An antibody Fv against an Acholeplasma acetyltransferase

The target is the [ribosomal protein bS18]-alanine N-acetyltransferase of Acholeplasma, an enzyme that acetylates the amino terminus of a ribosomal protein.

Target sequence: MIIKASKEYIKKIIEIELDALGHTLGESFFELEMDNPFSRIYLYEKDNEFVGYISLRIVDEKAELLNFGVKKLYQNQGIGQKIFSFVLEELKKEKVKTLILEVRSKNHTAIHFYQKFGGKKIHELKNYYGDDDAHIYLLEVK

Starting antibody: VH: QVQLQESGPGLVAPSQSLSITCTVSGFSLTNYGVNWVRQPPGKGLEWLGMIAKEGVTSYNSALKSRLSISKDNSKSQVFLKMNSLHTDDTARYYCARLQLLIPAYWGQGTTLTVSS VL: DIVLTQSPASLSASVGETVTITCRASGNVDYGLAWYQQKQGKSPQLLVYYASLLGDGVPSRFSGSGSGTQYSLKINSLQPDDFGSYYCQHSKDSVMTFGGGTKLEIK

Here is the predicted structure of the unmutated complex.
Amino acid sequence: MIIKASKEYIKKIIEIELDALGHTLGESFFELEMDNPFSRIYLYEKDNEFVGYISLRIVDEKAELLNFGVKKLYQNQGIGQKIFSFVLEELKKEKVKTLILEVRSKNHTAIHFYQKFGGKKIHELKNYYGDDDAHIYLLEVK
Amino acid sequence: QVQLQESGPGLVAPSQSLSITCTVSGFSLTNYGVNWVRQPPGKGLEWLGMIAKEGVTSYNSALKSRLSISKDNSKSQVFLKMNSLHTDDTARYYCARLQLLIPAYWGQGTTLTVSS
Amino acid sequence: DIVLTQSPASLSASVGETVTITCRASGNVDYGLAWYQQKQGKSPQLLVYYASLLGDGVPSRFSGSGSGTQYSLKINSLQPDDFGSYYCQHSKDSVMTFGGGTKLEIK
Repeated sequence: MIIKASKEYIKKIIEIELDALGHTLGESFFELEMDNPFSRIYLYEKDNEFVGYISLRIVDEKAELLNFGVKKLYQNQGIGQKIFSFVLEELKKEKVKTLILEVRSKNHTAIHFYQKFGGKKIHELKNYYGDDDAHIYLLEVK
Repeated sequence: QVQLQESGPGLVAPSQSLSITCTVSGFSLTNYGVNWVRQPPGKGLEWLGMIAKEGVTSYNSALKSRLSISKDNSKSQVFLKMNSLHTDDTARYYCARLQLLIPAYWGQGTTLTVSS
Repeated sequence: DIVLTQSPASLSASVGETVTITCRASGNVDYGLAWYQQKQGKSPQLLVYYASLLGDGVPSRFSGSGSGTQYSLKINSLQPDDFGSYYCQHSKDSVMTFGGGTKLEIK
């Protein structure tokens, strides 16, 4: 079950971020982001627990992915694909043409995932993270 | 609303050190990196360096021996230090927030004059 | 280090004209090329990033193109507010360098 997030769920989003990503955008960020009319934040609920989320922004015909994660115990069950497919349909309804994102080059699982949805690498920055390169991926929304 | 504001000493003598502070609001330094760029009077833009959201720095190779960029995430401040100032370091100094690794949102800049 | 060469260094044009500014890189920058507008006395403003993506709020009469070492900024139907300086910038290998600039003046 996918729902649009509201401020009451900010702590649940942070729990997902810490579990899945090892870091968080933080409570102050989401307090402001929930009031941003260009923001889109969705939660995936399973068994009365929020186990995955995605955060992005839309301006005109472009979208930018901010964060995307599924709790470790719920990974490899198709939940990430369900979340991402839902968002791509929402972007299509809103006439968005491109989705752009940043990913670590050593995150082969995420890169393969984005490539499966038609994502293409358009740029990279060597040693951007100190221990890894940054890759920029562009997806065309069809 | 994303905002960046530079503050610095305005006037500094040659051979001294520069310290400029970039105070940010409307975003967290844990989520976005920041660049430093300068512009001498009547001249073009010159990139000085950046600090990534994770704290990794990168510098203009011609200036890196004199530059240091740091930040305090809790105070929403990024710091530029430059040692051994020359009159050629006279410029307007900007900080700019990265978006997808590109300097996208700029402060108003602060003028530094290096003069005896 | 990659050097960006902008052409022309200055350009005079009339309102309503279409102009093109070019940026040549000394090495491949893999679409990591941005364009900025700077009006006199103002901070730079992002126009184009990753060669062809428009910045937020940028009118569609601005367009970027190119790949590899050769990039262009095109401005269709110049408006009075478009006069100023234009800079290209690359972000290859965590080094960010600006071109020398192009000054666009009203004829």

The site spans several strands, which include Lys62, Glu64, Ile100, Glu102, Arg104, Ile122, His123 and Ile136, and the loop from Lys126 to Gly130. The starting antibody has no well-defined position on it. All structures here are computed, and every effect on binding is a prediction drawn from them, not a measurement.

Each candidate is compared with the reference, the best design up to that point. Antibody residues are marked heavy-chain or light-chain and numbered sequentially along each chain. Unmarked residues belong to the target.

1. Light-chain Ser94→Leu, in CDR-L3, is expected to reduce affinity. The mutation replaces a small hydroxyl side chain with a branched hydrocarbon. Neither version settles reliably on the target, so contacts cannot explain the difference, and the starting design remains the reference.

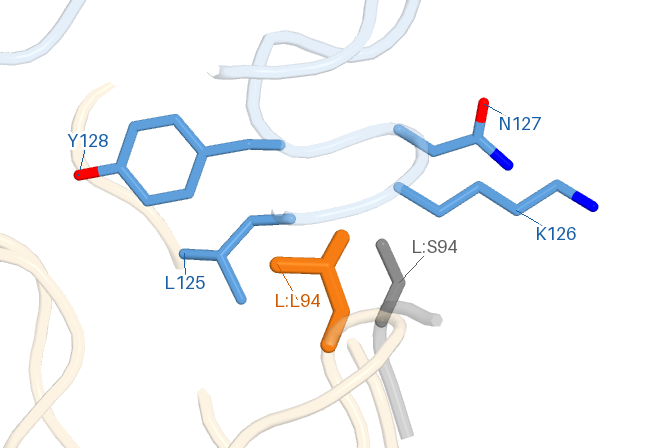
Light-chain Ser94→Leu near Leu125, Lys126, Asn127 and Tyr128, with the old side chain gray, the new one orange and target residues blue. The close-ups each come from a single predicted structure, whose polar contacts are dashed; some don't hold up in repeat predictions, and the text doesn't count them.

2. Light-chain Leu53→Thr/Ser94→Asn is expected to enhance affinity greatly. A defined complex now emerges, in which light-chain Thr53 of CDR-L2 rests against Lys62 and light-chain Asn94 forms a hydrogen bond to the backbone of Lys126. An amide is a natural partner for exposed loop backbone, but the gain cannot be assigned to either mutation alone. Both enter the reference.

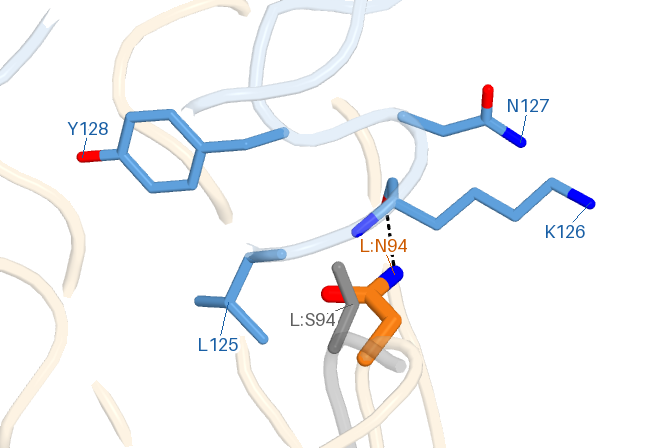
Light-chain Ser94→Asn beside Leu125, Lys126, Asn127 and Tyr128.

3. With light-chain Asp93→Gly, a large reduction in affinity is expected. This CDR-L3 aspartate has no lasting contact with the target, yet without it the complex becomes ill defined. Contacts do not account for the loss, although glycine may loosen the loop in this background. The reference keeps aspartate.

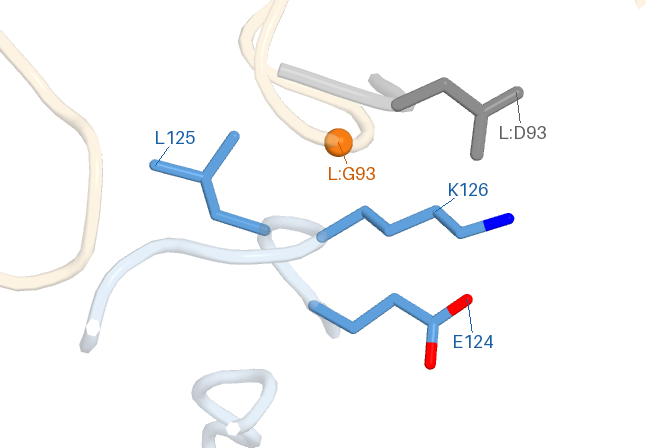
Light-chain Asp93→Gly, overlaid on the earlier pose, near Glu124, Leu125 and Lys126.

4. Heavy-chain Glu54→Ile, in CDR-H2, is expected to reduce affinity sharply. The glutamate forms a salt bridge with Arg104 and lies against Tyr129, whereas the isoleucine candidate finds no reliable placement. A hydrocarbon cannot pair with arginine, which suggests that this charge pair helps anchor the antibody. Glutamate stays.

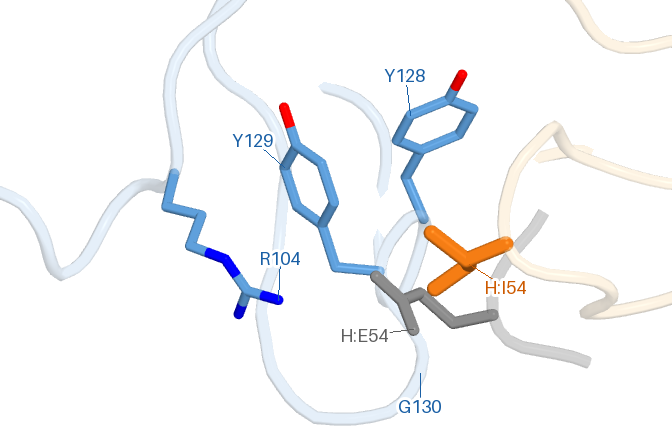
Heavy-chain Glu54→Ile among Arg104, Tyr128, Tyr129 and Gly130.

5. Heavy-chain Leu98→Glu is expected to enhance affinity. In CDR-H3, the leucine only presses against Tyr128, while the glutamate forms a hydrogen bond to it, probably satisfying the phenolic hydroxyl. Nearby contacts shift too: heavy-chain Leu101 trades Ala134 for Glu102, heavy-chain Leu100 leaves Ile136, and light-chain Ser91 gains a hydrogen bond to His123. This candidate becomes the reference.

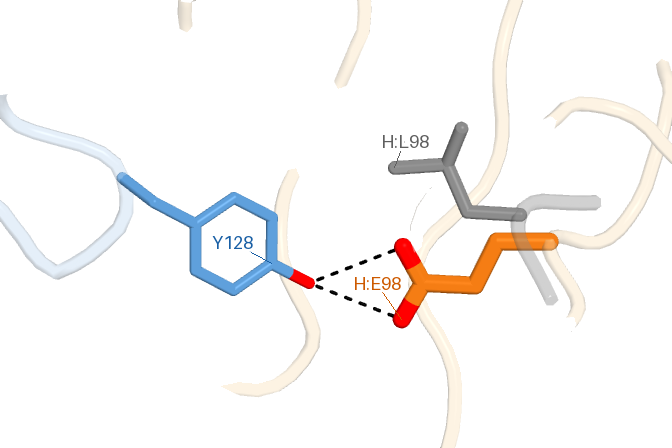
Heavy-chain Leu98→Glu beside Tyr128.

6. For light-chain Tyr31→Gln, in CDR-L1, the expectation is a steep fall in affinity. The tyrosine packs against Ile122, which the glutamine merely grazes. Light-chain Tyr50 also leaves Ile122, and light-chain Leu54 loses its backbone hydrogen bond to Lys62. New heavy-chain contacts with Thr24, Glu64 and Glu102 do not compensate. At this stage the ring seems to help seat the light chain, and it is retained.

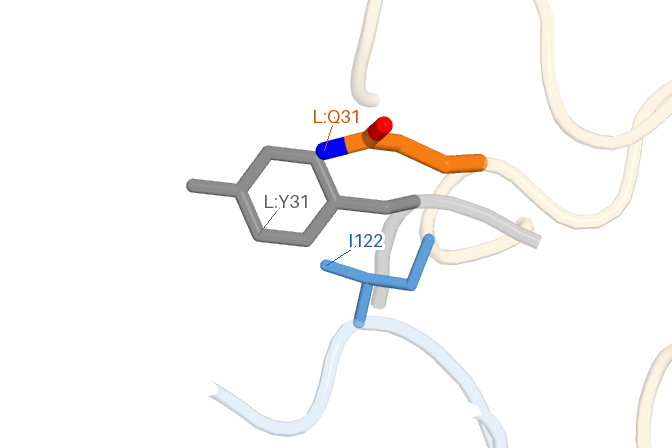
Light-chain Tyr31→Gln beside Ile122.

7. Heavy-chain Gln99→Lys, in CDR-H3, is expected to enhance affinity. The glutamine's hydrogen bond to Glu64 gives way to a salt bridge with the same residue. The partner is unchanged, so the benefit most likely comes from matching its negative charge. Lysine is carried forward.

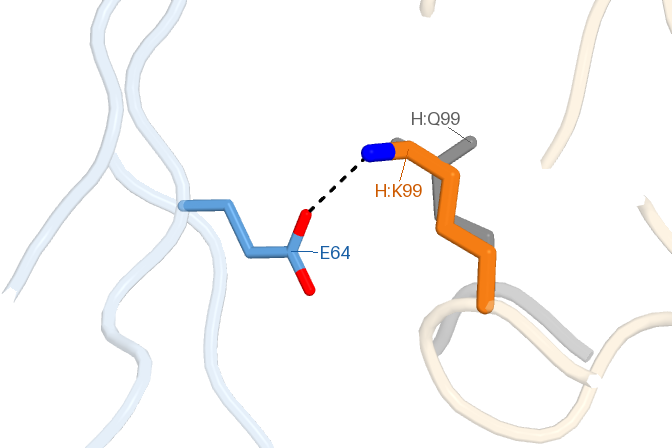
Heavy-chain Gln99→Lys beside Glu64.

8. Light-chain Asp30→Ile/Tyr31→Ile is expected to reduce affinity severely. In the reference, the aspartate brushes Ile122 and His123 and the tyrosine lies against Ile122. With adjacent isoleucines in CDR-L1, no dependable complex forms. Aliphatic side chains are evidently not enough to engage this strand, though the fault could lie with either mutation. Neither is kept.

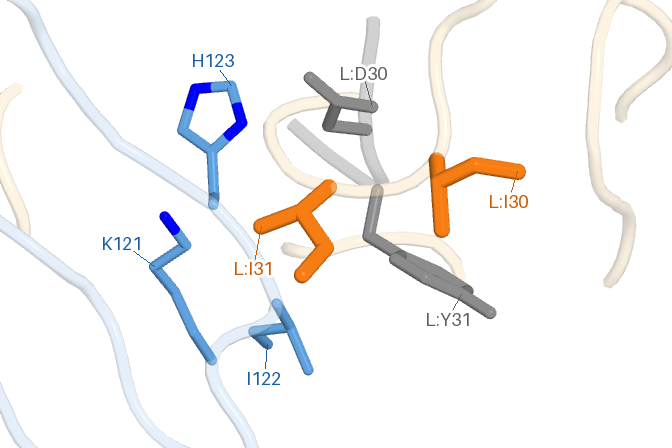
Light-chain Asp30→Ile/Tyr31→Ile, overlaid on the earlier pose, near Lys121, Ile122 and His123.

9. Lower affinity is expected from light-chain Tyr31→Pro. Proline packs against Ile122 just as tyrosine does, so the contacts leave the decline unexplained. One possibility is that proline, which restricts the backbone and lacks an amide hydrogen, suits CDR-L1 poorly. The reference stands.

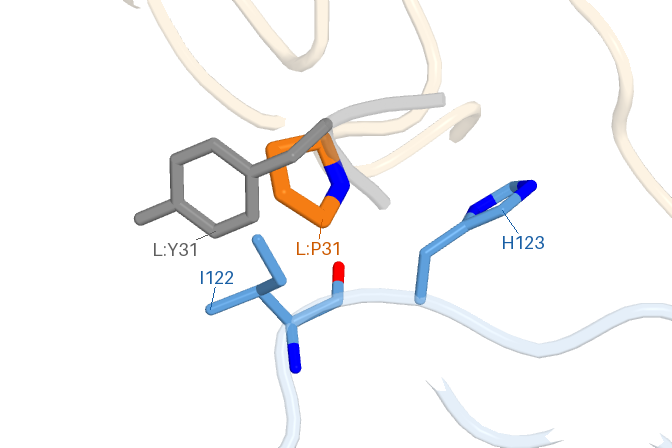
Light-chain Tyr31→Pro near Ile122 and His123.

10. Light-chain Asn94→Glu is expected to leave affinity essentially unchanged. By now the asparagine only skims the stretch from Leu125 to Tyr128, whereas glutamate rests on Asn127 and forms a hydrogen bond to it. Heavy-chain Glu98 gains packing with Tyr128, and light-chain Thr53 replaces light-chain Tyr50 against Ile100. The new bond may do little more than replace bonds to water. Asparagine remains.

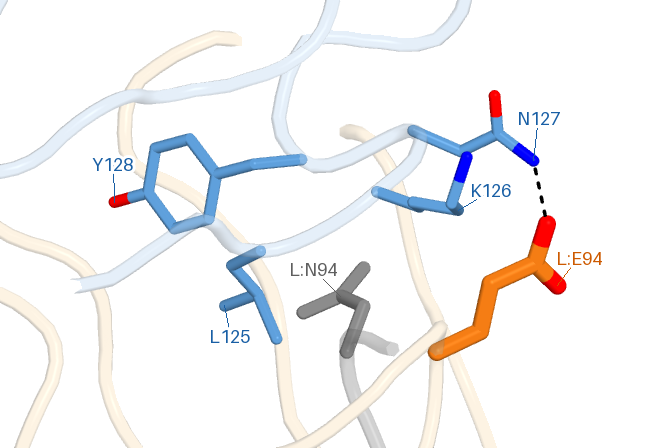
Light-chain Asn94→Glu beside Leu125, Lys126, Asn127 and Tyr128.

11. Heavy-chain Leu100→Arg, in CDR-H3, is expected to reduce affinity greatly. The leucine nestles against the target's Glu64, Ile100 and Leu101. Arginine forms salt bridges with Glu64 and Glu102, bonds to the backbone of Leu65, and packs against Ile100 and Glu102, but light-chain Asp56 loses its salt bridge with Lys62. Despite the acidic neighbors, burying a large charged group here probably costs more than it returns. Leucine is kept.

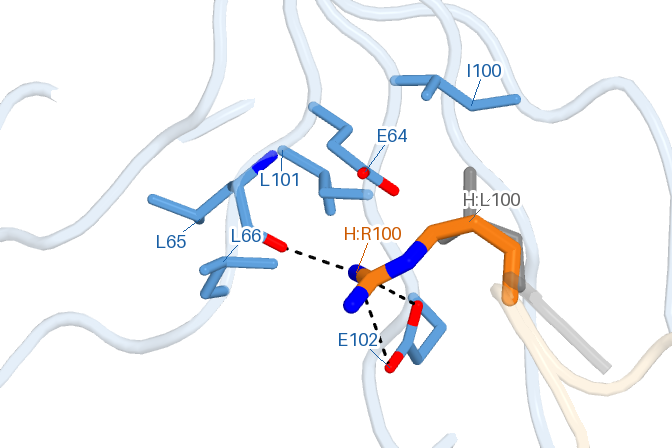
Heavy-chain Leu100→Arg among the target's Glu64, Leu65, Ile100, Leu101 and Glu102.

12. Light-chain Ala51→Val/Thr53→Leu/Asp93→Gly is expected to enhance affinity. Light-chain position 51 has no stable target contact before or after, and the restored light-chain Leu53 only grazes Lys62, Thr98 and Ile100, where threonine packed against Lys62. Light-chain Gly93 forms a main-chain hydrogen bond with the backbone of Lys126, a residue the aspartate scarcely reached.

Elsewhere, heavy-chain Lys53 gains a salt bridge with Glu102 and, like heavy-chain Glu98, packs against Tyr128, while light-chain Ser91 loses a backbone bond to His123. Glycine alone was unfavorable in candidate 3, so its effect appears to depend on its surroundings. No single mutation can take the credit, and all three join the reference.

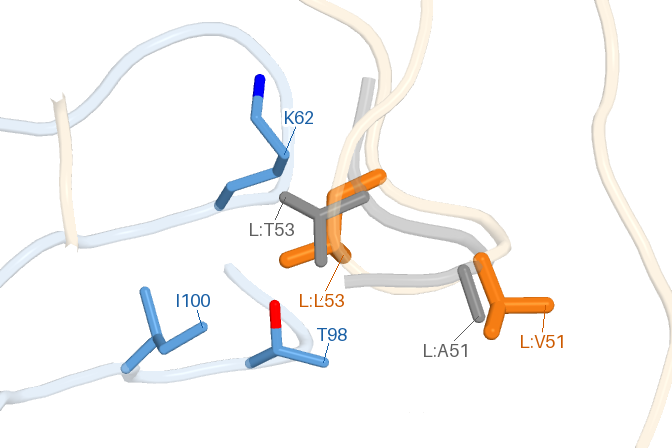
Light-chain Ala51→Val/Thr53→Leu near Lys62, Thr98 and Ile100.

13. Light-chain Ser91→Asn, in CDR-L3, is expected to reduce affinity. Serine forms a hydrogen bond to His123. Asparagine bonds to it through both side chain and backbone and packs against His123 and Leu125. However, light-chain Asp30 loses its packing with His123 and its hydrogen bonds to His123 and the Glu124 backbone. The larger side chain seems to displace a useful neighbor, and serine stays.

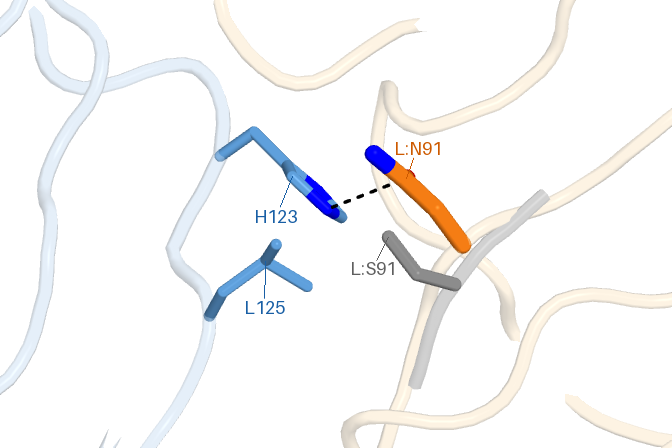
Light-chain Ser91→Asn beside His123 and Leu125.

14. A large loss of affinity is expected for heavy-chain Ala52→Asn/Leu101→Phe. In CDR-H2, asparagine keeps the alanine's packing with Tyr128 and adds a bond to its backbone. In CDR-H3, phenylalanine keeps the leucine's contacts with Leu125, Tyr128, Ala134 and Ile136 and also reaches Glu102. Light-chain Ser91 regains its backbone bond to His123, but heavy-chain Lys53 loses Glu102, Tyr128 and Tyr129. Added bulk at either position may crowd out the lysine. Neither mutation is adopted.

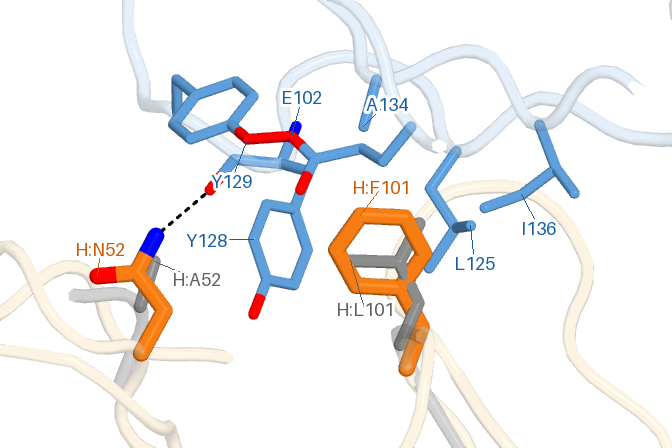
Heavy-chain Ala52→Asn/Leu101→Phe among Glu102, Leu125, Tyr128, Tyr129, Ala134 and Ile136.

15. Light-chain Tyr31→Gln, made in the current reference, is expected to enhance affinity. Both tyrosine and glutamine now pack against Ile122 and form a main-chain hydrogen bond with it, so the contacts do not explain the gain. That bond was absent in candidate 6, where the same mutation fared much worse. With the backbone holding CDR-L1 in place, the ring may have become dispensable. Glutamine enters the reference.

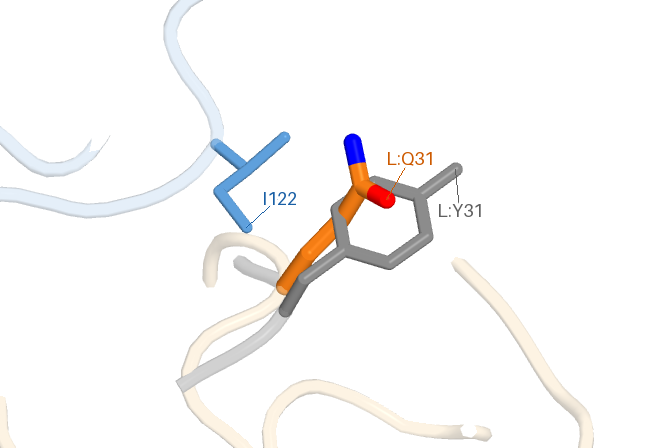
Light-chain Tyr31→Gln beside Ile122.

16. Light-chain Leu53→Arg is expected to reduce affinity. Leucine lightly touches Lys62, Thr98, Ile100 and Leu138. Arginine packs against Lys62 and Ile100 and forms hydrogen bonds to Thr98 and the Ala63 backbone. Meanwhile, light-chain Tyr49 loses Lys62, and light-chain Asp30 loses Ile122 and its bond to the Glu124 backbone. A long, positive side chain beside Lys62 may push the light chain out of position. Leucine is retained.

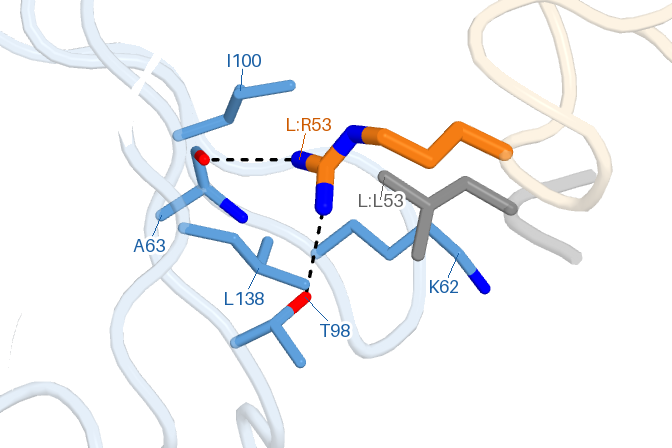
Light-chain Leu53→Arg among Lys62, Ala63, Thr98, Ile100 and Leu138.

The best design is candidate 15, which has a well-defined modeled interface and far higher predicted affinity than the starting antibody. It carries heavy-chain Leu98→Glu/Gln99→Lys and light-chain Tyr31→Gln/Ala51→Val/Asp93→Gly/Ser94→Asn.

Final antibody: VH: QVQLQESGPGLVAPSQSLSITCTVSGFSLTNYGVNWVRQPPGKGLEWLGMIAKEGVTSYNSALKSRLSISKDNSKSQVFLKMNSLHTDDTARYYCAREKLLIPAYWGQGTTLTVSS VL: DIVLTQSPASLSASVGETVTITCRASGNVDQGLAWYQQKQGKSPQLLVYYVSLLGDGVPSRFSGSGSGTQYSLKINSLQPDDFGSYYCQHSKGNVMTFGGGTKLEIK

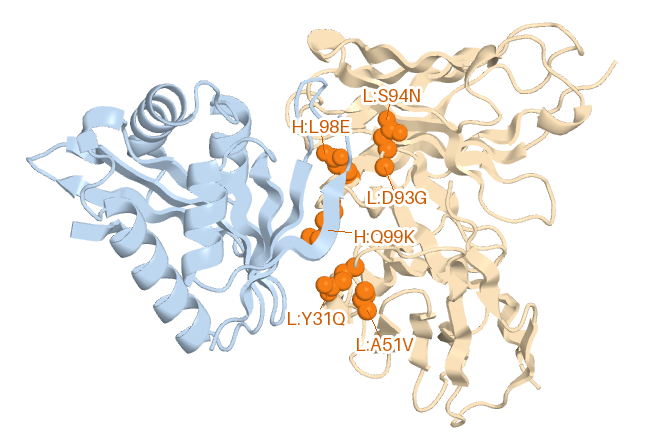
The final complex, with the target pale blue, the antibody pale orange and side chains that differ from the start as orange spheres.

The predictions favor a heavy chain that combines matched charges with compact nonpolar packing. Heavy-chain Glu54 pairs with Arg104, heavy-chain Lys99 with Glu64 and heavy-chain Lys53 with Glu102, while heavy-chain Glu98 forms a hydrogen bond to Tyr128. Heavy-chain Met50 and Ala52 also pack around that tyrosine, and leucines at heavy-chain positions 100 and 101 cover the patch formed by Ile100, Leu125, Ala134 and Ile136.

In the light chain, they favor a close approach to the backbone from Ile122 to Lys126, made by light-chain Asp30, Gln31 and Gly93, with a small serine at position 91. Light-chain Tyr50 spreads its ring over Ile100, Ile122, His123 and Ile136, and light-chain Asp56 supplies the negative charge for Lys62. Light-chain position 94 accepts asparagine or glutamate about equally.

The predictions disfavor isoleucine at heavy-chain position 54, arginine at heavy-chain 100 or light-chain 53, proline or paired isoleucines in CDR-L1, and enlarging heavy-chain 52 and 101 together. They also weigh against new contacts gained at the expense of established ones. Light-chain Gln31 and Gly93 are favored only in the later background, so each is best judged together with the rest of the interface.